Student: Which surface of the target does this nanobody cover? The target is a putative TrmH family tRNA/rRNA methyltransferase from Peptostreptococcaceae.

Target sequence: MTDENRFVLILDRIQDPGNMGTIIRSAHAAGVDAIVALKGCVDVYNPKVIRSTMGSIFDMNIIHTTQEEALRVLKLKNFDIVSSYLDTNNYYNTVEYNYKTALVIGNEANGINEELVSKSDVLVKIPIYGKAESLNAAISSAILMYEIKKYLV

Starting nanobody: QVQLQESGGGLVQAGDSLRLSCTTSGSTFSDLSMGWFRQAPGEEREFGASISRRGITNYADSVKGRFTISRDNAKNTVYLQMNSLKAEDTAVYYCAALYYDERSGKEPELYWGQGTQVTVSS

Tutor: It covers a largely hydrophobic patch of helix and loop, including target Y45, I50, M54, G55 and F58. The nanobody reaches it with all three CDR loops and part of its framework. Numbering runs sequentially along each chain and follows no antibody scheme. All the structures and outcomes here are computed predictions, untested by experiment.

Student: What does S50->R do in the binder's CDR2?

Tutor: That design ranks lower than the start. Binder S50 rests against target F58, whereas with arginine the nanobody cannot be placed reliably. A long, charged side chain may fit poorly beside that ring, so serine stays.

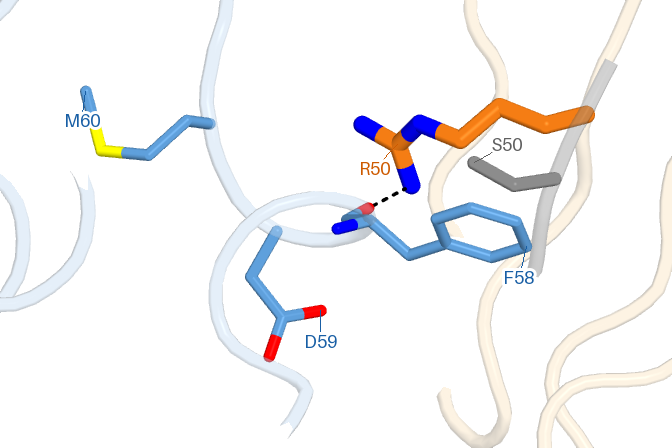
Binder S50->R near target F58, D59 and M60, with the old side chain gray, the new one orange and target residues blue. In every panel, a dashed line is a polar contact in that particular model; the text follows the consensus of the predictions, so the two can differ.

Student: And L98->R, in CDR3?

Tutor: Predicted binding is weaker than for the start. Binder L98 lies against target I50, G55 and F58, and the arginine version has no dependable binding geometry. Burying a charge on this nonpolar surface is probably costly.

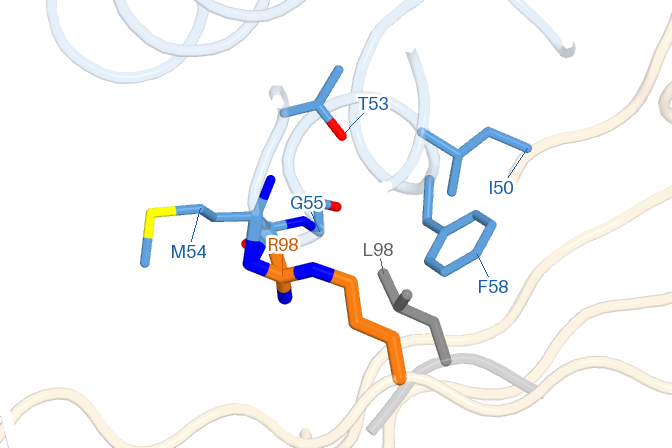
Binder L98->R with target I50, T53, M54, G55 and F58.

Student: How about L98->A?

Tutor: It also ranks below the start, and the arrangement of the complex is uncertain. Alanine is nonpolar, but presumably too short to span target I50, G55 and F58 as leucine does.

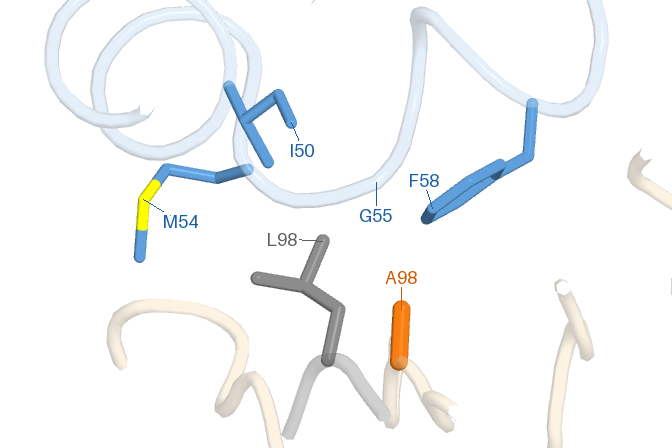
Binder L98->A beside target I50, M54, G55 and F58.

Student: What happens with L98->F?

Tutor: The modelled interaction gets much stronger, and this design becomes the current lead. Binder F98 keeps leucine's contacts with target I50, G55 and F58 and also reaches M54, which suggests that a broad ring covers the patch better. Elsewhere, binder S52 now meets target F58, while binder Y100 loses target G55 and binder L110 loses target I50.

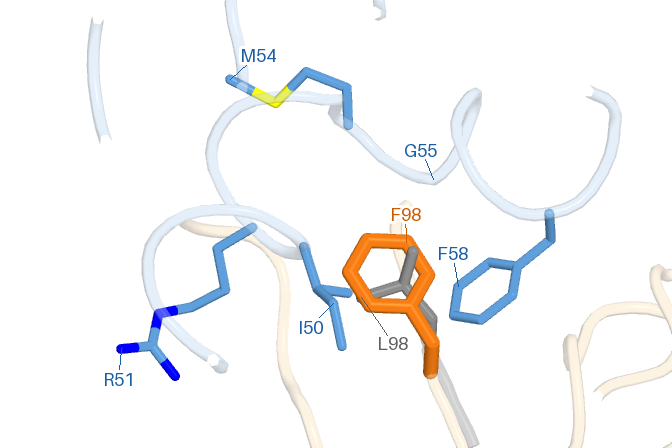
Binder L98->F among target I50, R51, M54, G55 and F58.

Student: With F98 in place, what does P108->L do?

Tutor: It is predicted to destabilize the complex. Like proline, leucine at this CDR3 position touches target M54, and it adds a backbone hydrogen bond to target R51. However, binder F98 loses target M54 and G55, and binder F37 loses target Y45. Proline's rigidity may hold the loop in a shape that supports packing elsewhere.

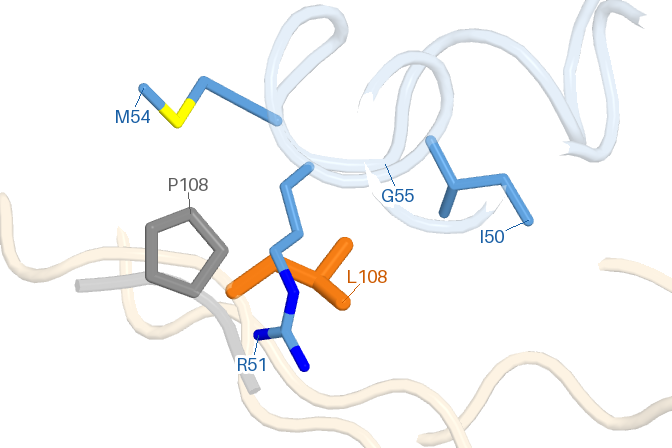
Binder P108->L near target I50, R51, M54 and G55.

Student: How does S50->T fare?

Tutor: It ranks far below the current lead. Threonine keeps serine's contact with target F58 and adds target Y45, so the contacts alone don't explain the drop. Since arginine also loses here, space may be tight.

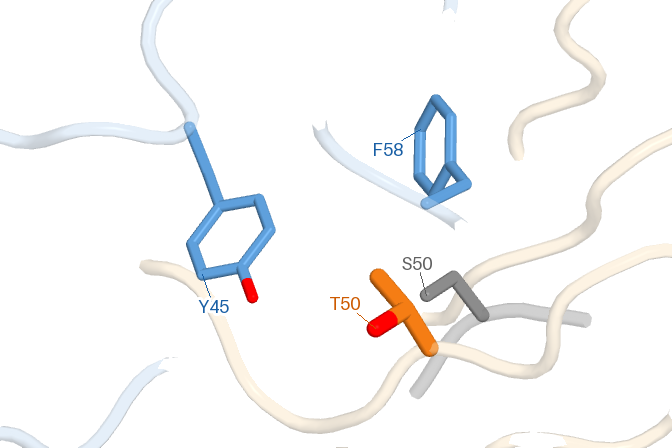
Binder S50->T with target Y45 and F58.

Student: What about P108->K?

Tutor: Predicted binding is much weaker. Binder P108 sits against target M54, but lysine leaves no trustworthy placement to inspect. Losing proline may again loosen the loop, and a positive charge near target R51 could add to the cost.

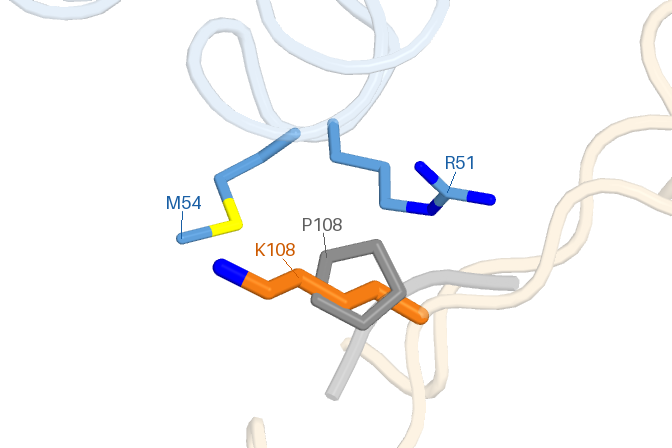
Binder P108->K beside target R51 and M54.

Student: Further along CDR3, what does L110->V do?

Tutor: The modelled interaction gets far weaker. In the current lead, binder L110 touches target P47; with valine, it is unclear how the partners meet. The shorter side chain, branched close to the backbone, may fail to reach that proline.

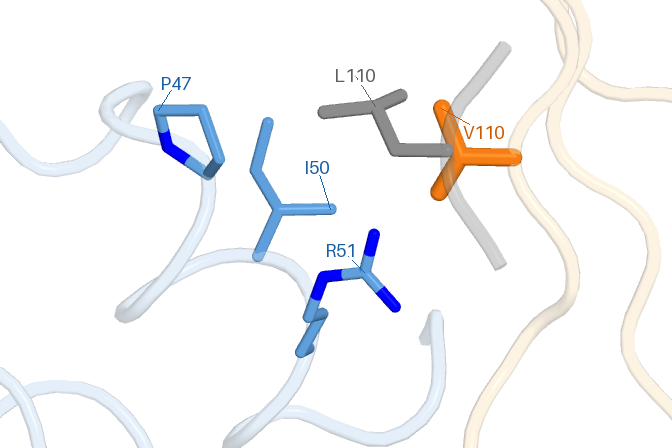
Binder L110->V near target P47, I50 and R51.

Student: And F98->Y?

Tutor: That design ranks far lower, with no reliable bound arrangement. Tyrosine adds only a hydroxyl to the ring that covers target I50, M54, G55 and F58. That polar group may lack either room or a hydrogen-bond partner there.

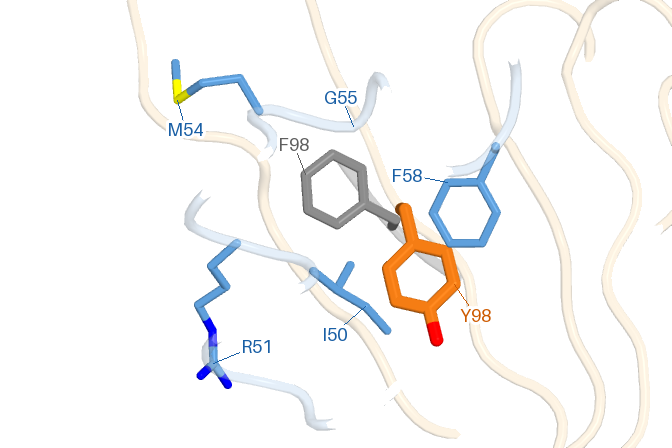
Binder F98->Y among target I50, R51, M54, G55 and F58.

Student: In CDR1, what comes of S33->D?

Tutor: It is predicted to stabilize the complex, so D33 joins F98 in the current lead. Aspartate touches target F58 as serine does, and binder R54 now settles against target D59. The new carboxylate might help orient that arginine, though this is only an inference.

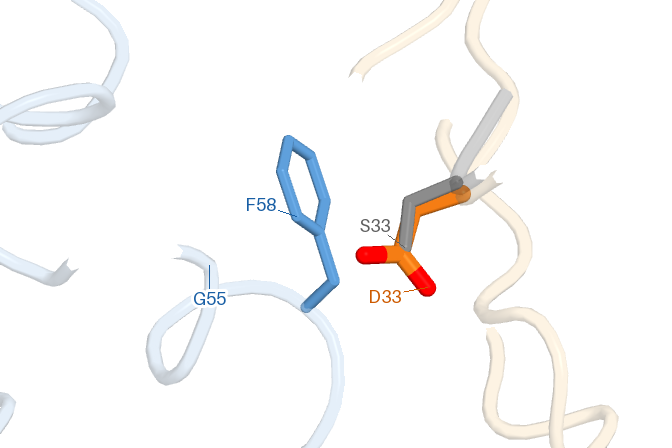
Binder S33->D with target G55 and F58.

Student: What does K106->R do?

Tutor: The ranking is essentially unchanged, and the lead keeps lysine. Neither side chain at this CDR3 position makes lasting contact with the target, and both are positive, which probably explains the indifference.

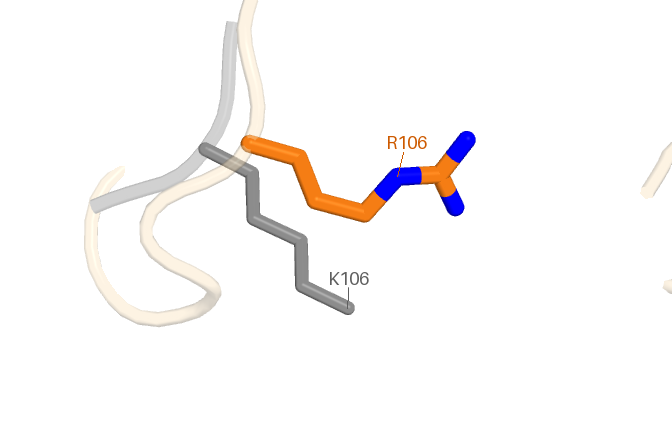
Binder K106->R, with no target residue close enough to be drawn.

Student: What about F98->L, now that D33 is present?

Tutor: Predicted binding is weaker, so F98 stays. Leucine retains target I50, G55 and F58 but gives up M54. Binder Y100 also leaves target M54, instead touching G55 and hydrogen bonding to its backbone. Binder L110 loses target P47, while binder S52 gains target D59. The new contacts apparently don't make up for the lost hydrophobic packing.

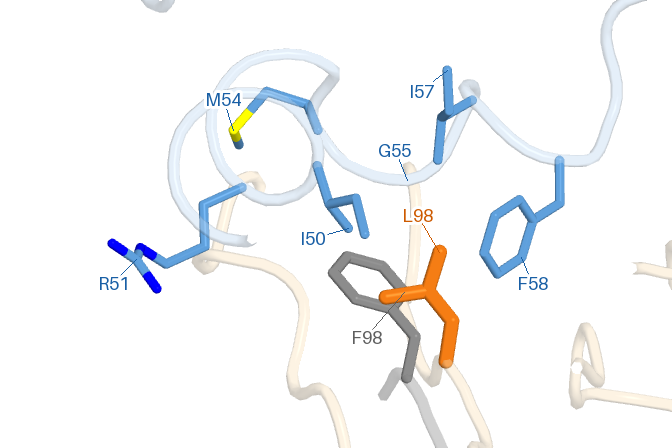
Binder F98->L near target I50, M54, G55 and F58.

Student: How does L110->Y turn out?

Tutor: It ranks much lower than the current lead. Tyrosine lies against target I50 instead of P47. Binder R54 also loses its packing against target D59, and binder N58 its hydrogen bond to the backbone of target I62. The bulky ring may shift the nanobody enough to disturb CDR2.

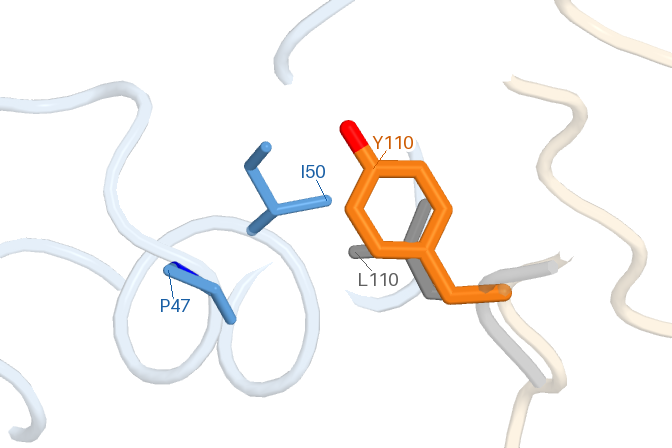
Binder L110->Y beside target P47 and I50.

Student: And N58->H, in CDR2?

Tutor: This change is predicted to destabilize the complex greatly. Binder N58 hydrogen bonds to the backbone of target M60 and I62. Histidine keeps the M60 bond and touches target F58, but loses the I62 bond. Asparagine's amide can both donate and accept hydrogen bonds, in a geometry the ring probably cannot match.

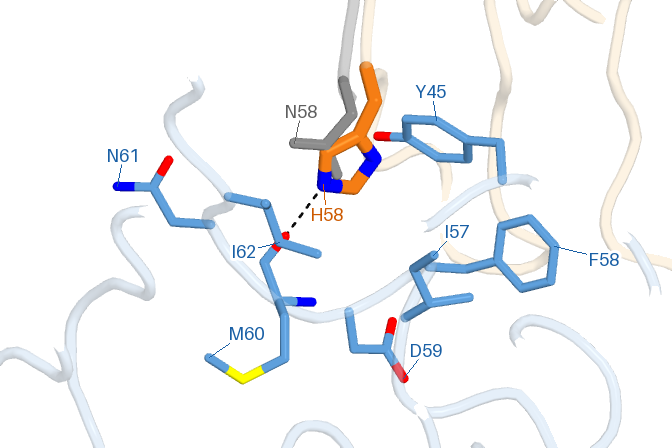
Binder N58->H near target F58, M60, N61 and I62.

Student: What happens with I56->L, in the same loop?

Tutor: Predicted binding stays about the same, and isoleucine is kept. Either side chain leans on target D59, so that contact seems insensitive to where the chain branches.

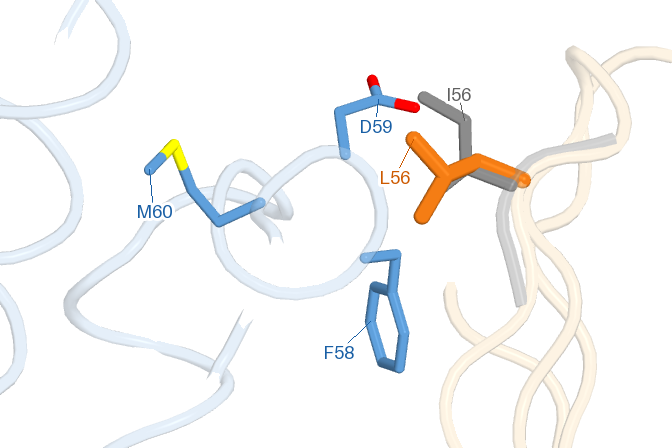
Binder I56->L with target F58, D59 and M60.

Student: What does A96->M do, at the base of CDR3?

Tutor: The modelled interaction gets stronger, and M96 enters the current lead. Alanine has no consistent contact with the target, whereas methionine reaches target F58. Its flexible, nonpolar chain plausibly fills spare room beside the ring.

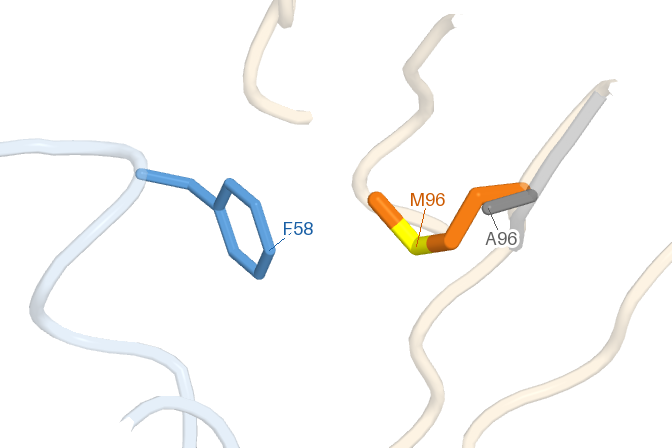
Binder A96->M beside target F58.

Student: And L110->T?

Tutor: It ranks lower, so leucine stays. Binder L110 touches target P47, while threonine makes no persistent contact. As with valine, short reach may be the problem.

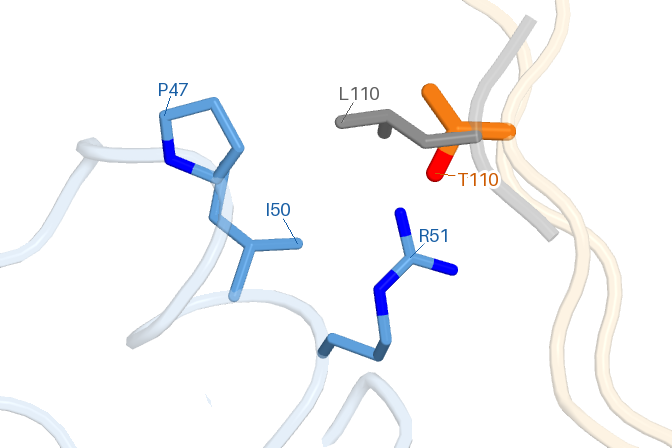
Binder L110->T near target P47, I50 and R51.

Student: Which design ranks highest overall?

Tutor: The one carrying S33->D/A96->M/L98->F. Its predicted binding is far stronger than the start's, and its interface is modelled with confidence.

Final sequence: QVQLQESGGGLVQAGDSLRLSCTTSGSTFSDLDMGWFRQAPGEEREFGASISRRGITNYADSVKGRFTISRDNAKNTVYLQMNSLKAEDTAVYYCMAFYYDERSGKEPELYWGQGTQVTVSS

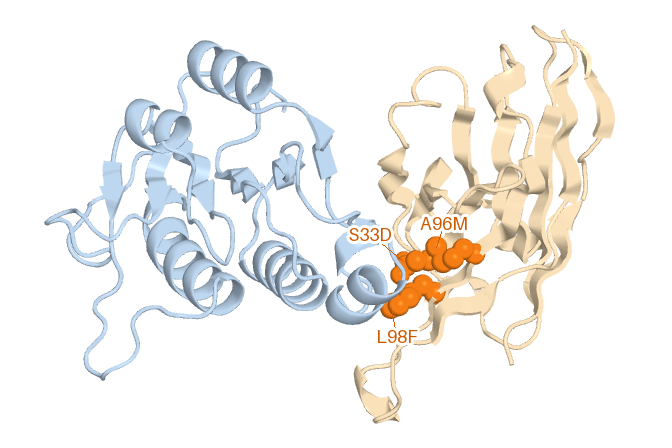
The whole final complex, with the target pale blue, the binder pale orange and the side chains of S33->D/A96->M/L98->F as orange spheres.

Student: So what does this target want from a binder?

Tutor: The predictions favor close nonpolar packing around target F58 and the neighboring I50, M54 and G55. Phenylalanine at binder position 98 spans that patch, and methionine at 96 adds contact with F58. Around them, binder Y100 and P108 cover target M54, binder L110 meets target P47, and framework residues F37 and F47 lie against target Y45.

On the polar side, they favor asparagine at binder position 58, bonded to the backbone of target M60 and I62. Target D59 takes a hydrogen bond from binder S52 and a salt bridge from binder R54. Aspartate is preferred to serine at binder position 33, even though it lies near the like charge of D59.

On the binder, the predictions argue against charge, a hydroxyl or a smaller side chain at 98, against enlarging S50, and against replacing N58, P108 or L110 with the residues tried. The conservative changes at 56 and 106 make little difference.